The target is a YwqK family antitoxin from Helicobacter bilis, or possibly one domain of it. The binding site lies mainly on its β-strands and neighboring loops, where aromatic and aliphatic side chains mix with serines, threonines and charged groups.

Target sequence: MKGISRSIIPYKNGNINGVGISEMNSFGDNYRFETTYKDGEIEGVTKSYKNGQLTSEMMYKDSKQWEGFSKKYHENGLLKTEVFYKNGMRQGTQIWYNQYGNIEAEVHYAEGKPHGLIKYYRYNKLLWQITAQKGKLVNGKCMSGKALTNSHLTKVKNDIEKGEIDNLYTLCQ

Starting design, a 75-residue minibinder: MSILTKEELEAIEDPEIKEALKKYVGKNAPVIPIDDGDIRINVTSAKTLPIILFFKKIGDKYELIQEFEMTAEEQ

Computed backbone of the complex, before any changes:
């Protein structure tokens, strides 16, 4: 089923300036995109909505560089994850929240790579933690006492890179 | 001003994104997330209205769902 695309583009002195709005329908879903333009370039906040629900916000500088916070939201509108970008690279702590607003995971980044502790929580309890150094997962432990293997560390690294943390609770079962 | 170069195009791993962006070498083409996997690419240049490419992520690959040029409404 083809959707209907609509857009409104603000102009000032012949250049795109302000918040451009795009709407479309695709196979039963409505999408709305808000993009901030400054002198014809994407600069500032971008927002995406699905069926009226804000799903993501991201800050841009000079069209290609991510600068500032990036946020993604659960379908119920609560914050799902937030991370800071500097020069297009993650920097500082990315925090993941469950649908009730409680912390589910923390991943520390330096220059786009995991660096420091990676902690995973469920039901407000720490289940495991892993130490990362310059993108490598070097060791870790389950709070249950179960040993973590290299296969577990590889899974965590891959899942975190994809932003897929929902199944990481199984690591120490 | 960031412009998509031929070198950047060739570095794109996903073949559908690479193919869709071939004709936009020389234009700005930032990737903007929609949700947990889906993305849009907003192509801009001085000569055209912005073009939006909507990609849906299916597994580890992308499929181009829609490509459209925005329309101008002057206030």
């Amino acid at each position: 089923m083809k959707g209907i695309s609509r857009s409104i583009i603000p102009y000032k002195n012949g250049n795109i300036n302000g918040v451009g709005i795009s709407e479309m329908n695709s196979f039963g879903d409505n999408y709305r995109f808000e993009t901030t333009y400054k002198d014809g370039e994407i600069e500032g906040v971008t927002k995406s909505y699905k069926n009226g629900q804000l799903t993501s916000e991201m800050m841009y500088k000079d069209s290609k560089q991510w600068e500032g916070f990036s946020k993604k939201y659960h379908e119920n509108g609560l914050l799902k994850t937030e991370v800071f970008y500097k020069n297009g690279m993650r920097q500082g702590t990315q925090i993941w929240y469950n649908q009730y607003g409680n912390i589910e995971a923390e991943v520390h980044y330096a220059e786009g790579k995991p660096h420091g502790l990676i902690k995973y929580y469920r039901y407000n309890k720490l289940l495991w933690q892993i130490t990362a150094q310059k993108g490598k997962l070097v060791n870790g432990k389950c709070m249950s006492g179960k040993a973590l293997t290299n296969s577990h560390l590889t899974k965590v690294k891959n899942d975190i890179e994809k932003g897929e943390i929902d199944n990481l609770y199984t690591l120490c079962q | 001003m960031s412009i998509l170069t031929k070198e950047e195009l060739e570095a794109i791993e996903d073949p559908e994104i690479k193919e869709a962006l071939k004709k936009y070498v020389g234009k700005n083409a930032p990737v903007i997330p929609i949700d947990d996997g889906d993305i849009r690419i907003n192509v801009t240049s001085a000569k055209t209205l912005p073009i939006i490419l909507f990609f849906k992520k299916i597994g580890d690959k992308y499929e181009l769902i829609q490509e459209f040029e925005m329309t101008a409404e002057e206030q």

Every structure and binding effect here is a model's prediction, presumably a sensible guess, and none has been measured. Each step mutates the binder and compares the result with the baseline, the best design so far.

## Step 1: P30A, P33I and E73K

Together, P30A, P33I and E73K are computed to be strongly unfavorable. In the baseline, loop residue Pro30 rests against the target's Ile42 and Ser63. Pro33, in the second strand, touches target Met58 and makes backbone hydrogen bonds to target Ser48 and Ser56, while Glu73 is peripheral. The variant has no reliable binding mode, and the loss cannot be assigned to one mutation.

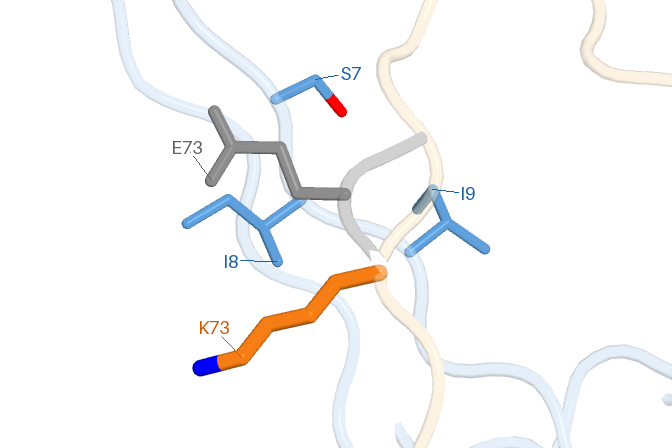
E73K near target Ser7, Ile8 and Ile9, with the old side chain gray, the new one orange and target residues blue. Dashes in these pictures mark polar contacts in a single prediction; a bond that most other predictions lack is treated as absent in the text.

## Step 2: R40E

R40E is predicted to bind far more weakly. Arg40, in the third strand, lies against the target's Phe33 and hydrogen-bonds to its Thr35 and the backbone of its Lys47. With glutamate, the binder cannot be placed with confidence. A shorter, negative side chain probably replaces neither arginine's hydrogen-bond donors nor its reach across the ring.

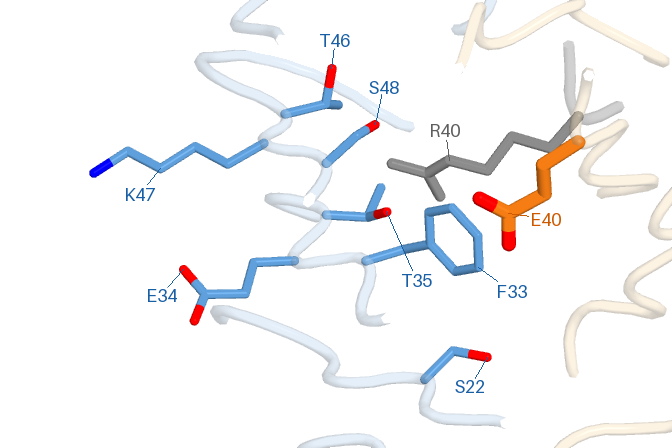
R40E with target Phe33, Thr35 and Lys47.

## Step 3: P50N, F54L and T71P

The combination of P50N, F54L and T71P is heavily disfavored by the calculation, and its position on the target is uncertain. Baseline Pro50 nestles among target Ile9, Ile16 and Tyr37, Phe54 meets target Met24 and Tyr31, and the backbone of Thr71 bonds to target Ser7. Asparagine brings polarity to a nonpolar patch and proline removes a backbone NH, but their effects are not separated here.

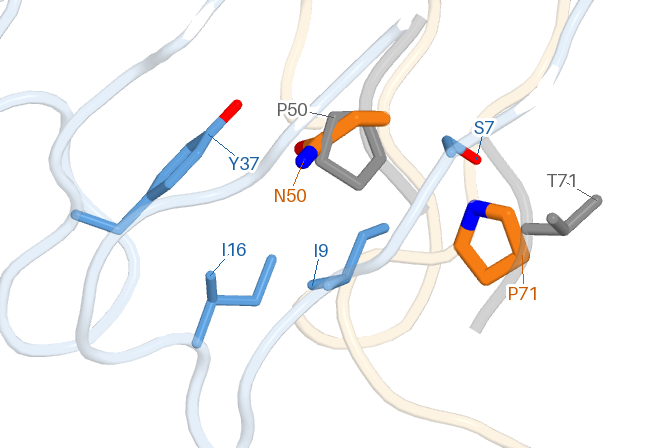
T71P and P50N, overlaid on the baseline pose, with target Ser7, Ile9, Ile16 and Tyr37.

## Step 4: P33I

On its own, P33I gives a much poorer predicted binder, with no dependable pose. It is therefore enough to account for step 1, leaving the other mutations there unjudged. Isoleucine is also hydrophobic, so the likely loss is proline's shape, which may set the backbone for bonding to target Ser48 and Ser56.

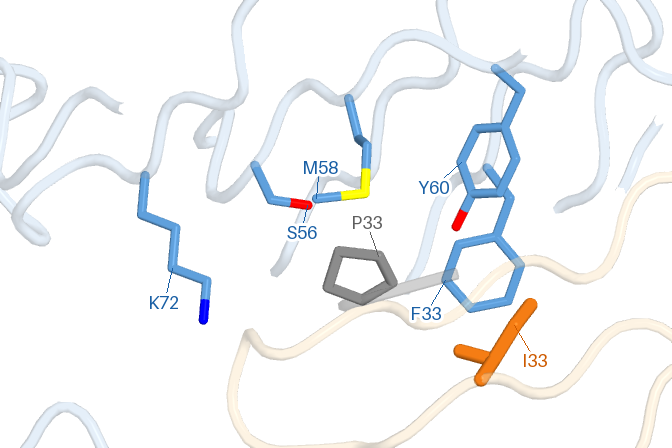
P33I, overlaid on the baseline pose, with target Ser56, Met58 and Tyr60.

## Step 5: D35M

With D35M, the design is expected to be a weaker binder. Asp35, in the second strand, only grazes the target's Lys50, Thr55 and Lys72, whereas methionine settles against its Thr55 and Glu75. However, binder Asp36 loses its salt bridge to target Lys80 and ends up near the like-charged target Glu75, and binder Met1 leaves target Glu41. Poorer electrostatics seem to outweigh the added packing.

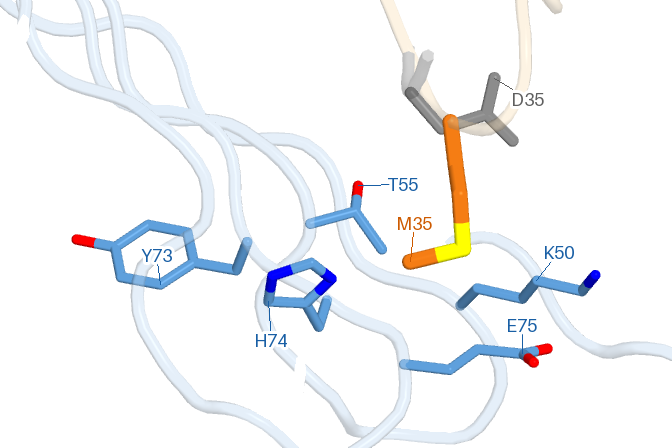
D35M with target Lys50, Thr55 and Glu75.

## Step 6: P30T, P33F and T71S

The calculation strongly disfavors P30T, P33F and T71S as a set and finds no convincing complex. The prolines that met target Ile42 and Met58 are replaced, as is the threonine beside target Ser7. Step 4 makes the loss of Pro33 a suspect, though phenylalanine is not tested alone.

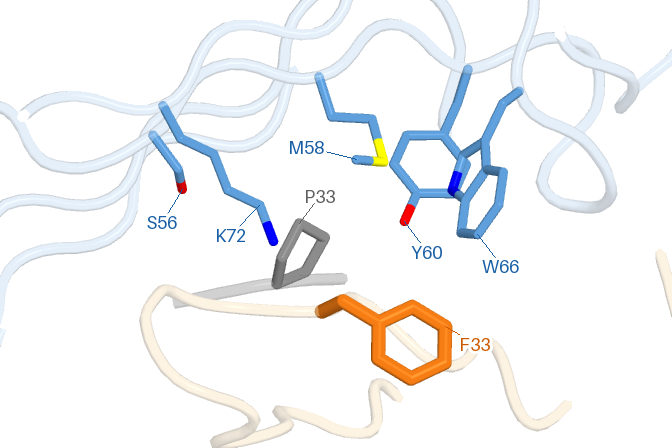
P33F with target Ser56, Met58, Tyr60 and Trp66.

## Step 7: F54L

F54L is predicted to bind more tightly and becomes the baseline. In the fourth strand, leucine keeps phenylalanine's contacts with target Met24 and Tyr31. Elsewhere, binder Asp35 gains a salt bridge to target Lys50, binder Asp38 hydrogen-bonds to target Tyr31, and binder Ile34 meets target Ser48. Binder Ser2 loses touch with target Lys64, and Pro33 gives up its bond to target Ser48.

The smaller side chain may let its surroundings settle more closely. A mutation from an unfavorable group, as in step 3, can thus be favorable alone.

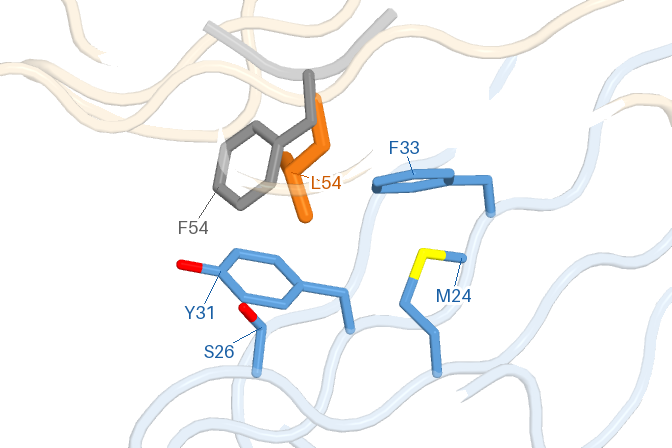
F54L with target Met24, Tyr31 and Phe33.

## Step 8: R40M

R40M is computed to be very unfavorable. Methionine contacts the target's Met24, Tyr31 and Phe33, but cannot keep arginine's hydrogen bonds to its Thr35, Ser48 and Lys47 backbone. The binder shifts: its Glu8 gains a salt bridge to target Lys64, while its Asn28 leaves target Glu41 and its Ile32 leaves target Tyr60. In this background, the extra packing apparently does not repay the lost contacts.

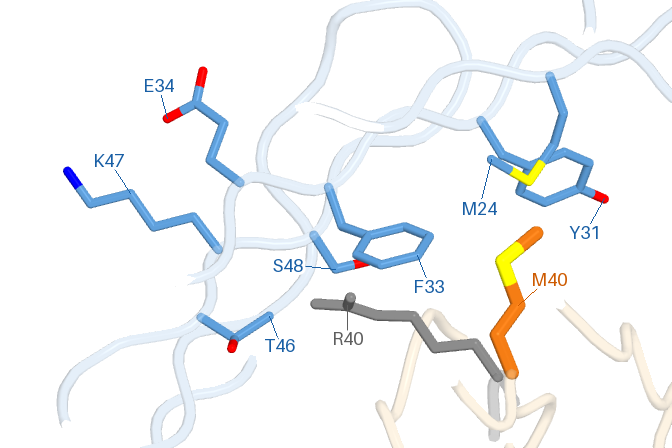
R40M with target Met24, Tyr31, Phe33 and Ser48.

## Step 9: T44Y

A much weaker binder is expected from T44Y. Thr44, in the third strand, hydrogen-bonds to target Glu41. Tyrosine instead lies against the target's Tyr37 and Ile42 and bonds to its Ser63 and the backbone of its Gly40 and Ile42. These local gains do not explain the outcome. The cost may lie in an accompanying shift of the binder, which separates its Asn28 from target Glu41 and Ser63, and its Pro33 from target Lys72.

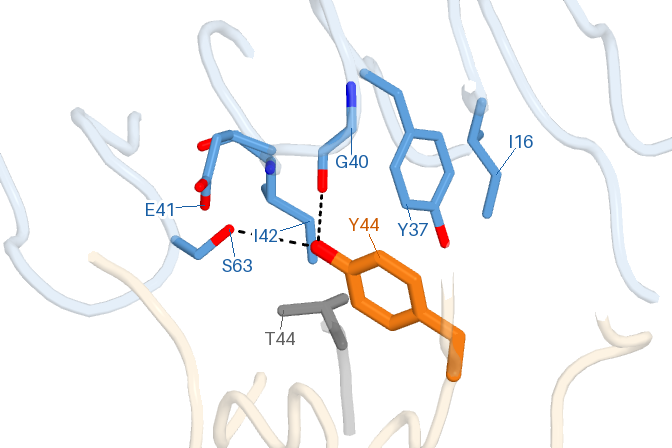
T44Y with target Tyr37, Glu41, Ile42 and Ser63.

## Step 10: D35W, S45N and E74Y

Combining D35W, S45N and E74Y yields a far poorer predicted binder with no trustworthy pose. Asp35 now pairs with target Lys50, while loop residues Ser45 and Glu74 only brush the target. Trading that charge for a bulky ring is a plausible cause, consistent with step 5, but is not isolated.

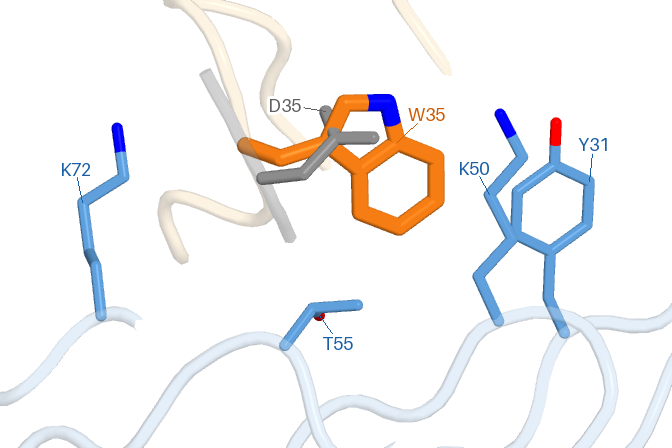
D35W with target Lys50, Thr55 and Lys72.

## Step 11: R40M, T44Y and Q66N

R40M, T44Y and Q66N together are favored by the calculation, and all are carried forward in a new baseline. Met40 retains the contact with target Phe33 without arginine's hydrogen bonds. Tyr44 trades threonine's bond to target Glu41 for packing against the target's Ile16 and Tyr37, plus bonds to its Ser63 and Ile42 backbone. In the fifth strand, Gln66 touched target Met24, whereas the shorter Asn66 hydrogen-bonds to target Ser26.

The binder also repositions, bringing its Ser2 against target Asp62 and Ser63 and bonding its Ile3 backbone to target Lys64. Its Asn28 loses target Glu41, and its Pro33 loses target Ser56 and Lys72. Since R40M and T44Y were each very unfavorable alone, the mutations probably depend on one another. Q66N is never tested singly, so the credit belongs to the set.

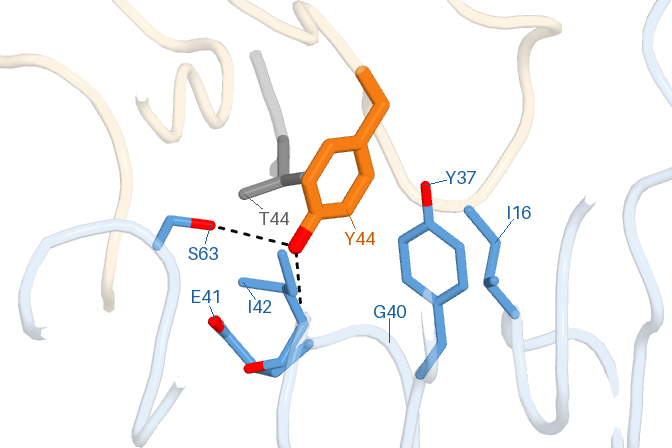
T44Y with target Ile16, Tyr37, Ile42 and Ser63.

## Step 12: E73P

E73P is predicted to bind much more weakly, and the complex becomes uncertain. Glu73 only skims target Arg6, so direct contacts explain little. Proline may distort the loop that holds nearby Met70 and Thr71 against the target.

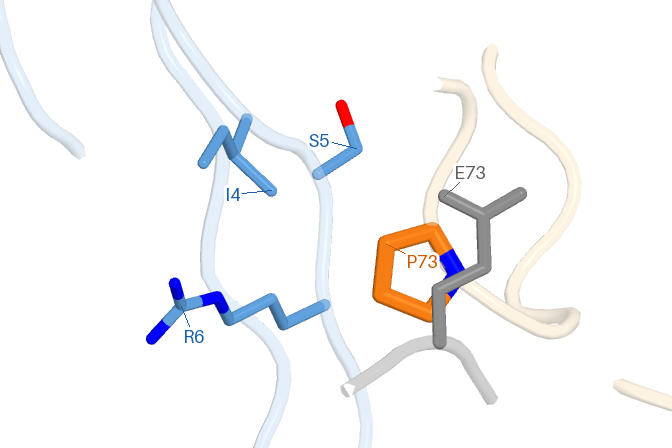
E73P with target Ile4, Ser5 and Arg6.

## Step 13: P30F, N42M and Q75L

The set P30F, N42M and Q75L is computed to be highly unfavorable, leaving no credible pose. Phenylalanine could crowd the target's Ile42 and Ser63, where Pro30 sat, and methionine cannot reproduce the hydrogen bond from Asn42 to target Tyr37. Gln75 had no lasting contact. The individual effects remain unknown.

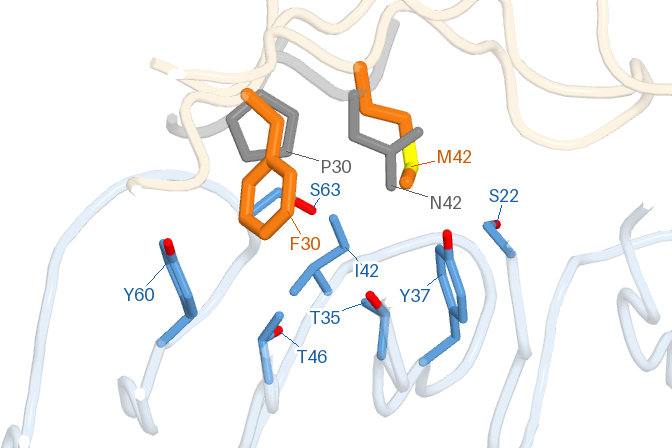
P30F and N42M with target Tyr37, Ile42 and Ser63.

## Step 14: S2N, K47Q and L54F

With S2N, K47Q and L54F, the design is expected to be a far weaker binder and has no well-defined placement. Baseline Ser2 hydrogen-bonds to target Glu41, Lys47 bonds to the backbone of target Gly14, and Leu54 meets target Tyr31 and Phe33. Restoring phenylalanine reverses step 7, but the altered polar contacts could matter too.

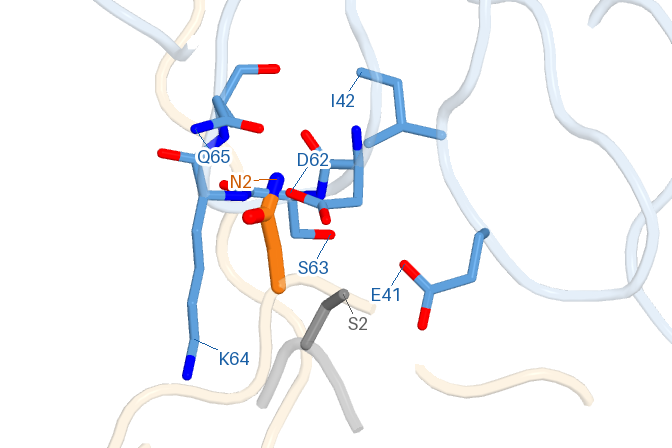
S2N, overlaid on the baseline pose, with target Glu41, Asp62 and Ser63.

## Step 15: P30R, I34L and T48E

P30R, I34L and T48E are jointly disfavored by a wide margin, with no reliable complex. Arginine puts a long, charged chain where Pro30 met target Ile42. Leucine changes the branching at Ile34, which fits against target Tyr31 and Phe33, while Thr48 was marginal. Either of the first two could disturb packing, though neither is isolated.

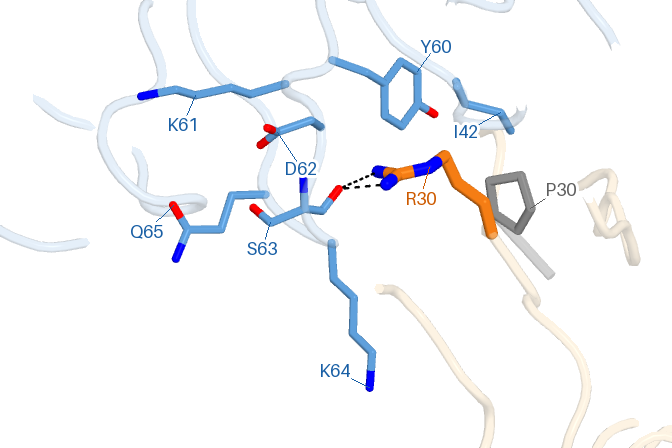
P30R with target Ile42, Tyr60 and Ser63.

## Step 16: E8F

E8F makes a much poorer predicted binder, whose pose is unresolved. Glu8, in the first helix, lies along target Lys64 and forms a salt bridge with it. Phenylalanine cannot pair with that charge, which probably explains the loss.

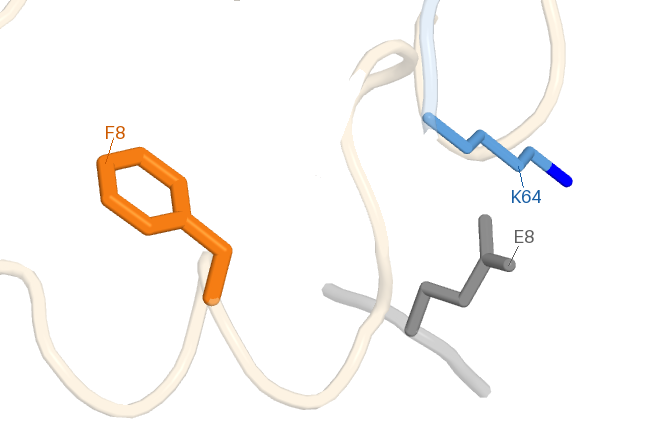
E8F, overlaid on the baseline pose, with target Lys64.

## What the predictions favor

The best design is the baseline from step 11, carrying R40M, T44Y, F54L and Q66N. It has a confidently modelled interface and is predicted to bind far more tightly than the starting design.

Final sequence: MSILTKEELEAIEDPEIKEALKKYVGKNAPVIPIDDGDIMINVYSAKTLPIILLFKKIGDKYELINEFEMTAEEQ

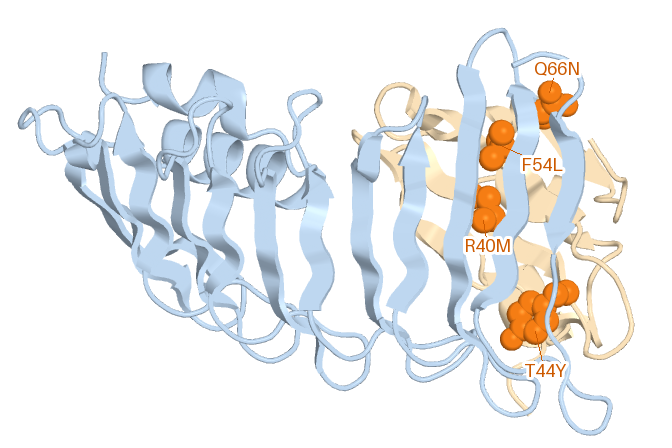
The final complex, with the target pale blue, the binder pale orange and side chains that differ from the start as orange spheres.

The predictions favor a binder whose second strand makes backbone hydrogen bonds to target Ser48, Thr55, Tyr60 and Trp66, with proline kept at binder position 33. Aliphatic side chains at binder positions 32, 34, 40 and 54 cover the area around target Tyr31 and Phe33, and leucine is preferred to phenylalanine at 54. Binder Pro30, Pro50, Phe68 and Met70 extend the packing, although none is tested alone.

Around this core, acidic side chains at binder positions 8, 35 and 36 suit target Lys64, Lys50 and Lys80, respectively. Met40 and Tyr44 are favored only when combined with each other and Asn66, which places the tyrosine against target Ile16 and Tyr37 and the asparagine by target Ser26.

The calculations argue against hydrophobic replacements for Glu8 or Asp35, isoleucine at 33, glutamate at 40, proline at 73, and introducing Met40 or Tyr44 alone.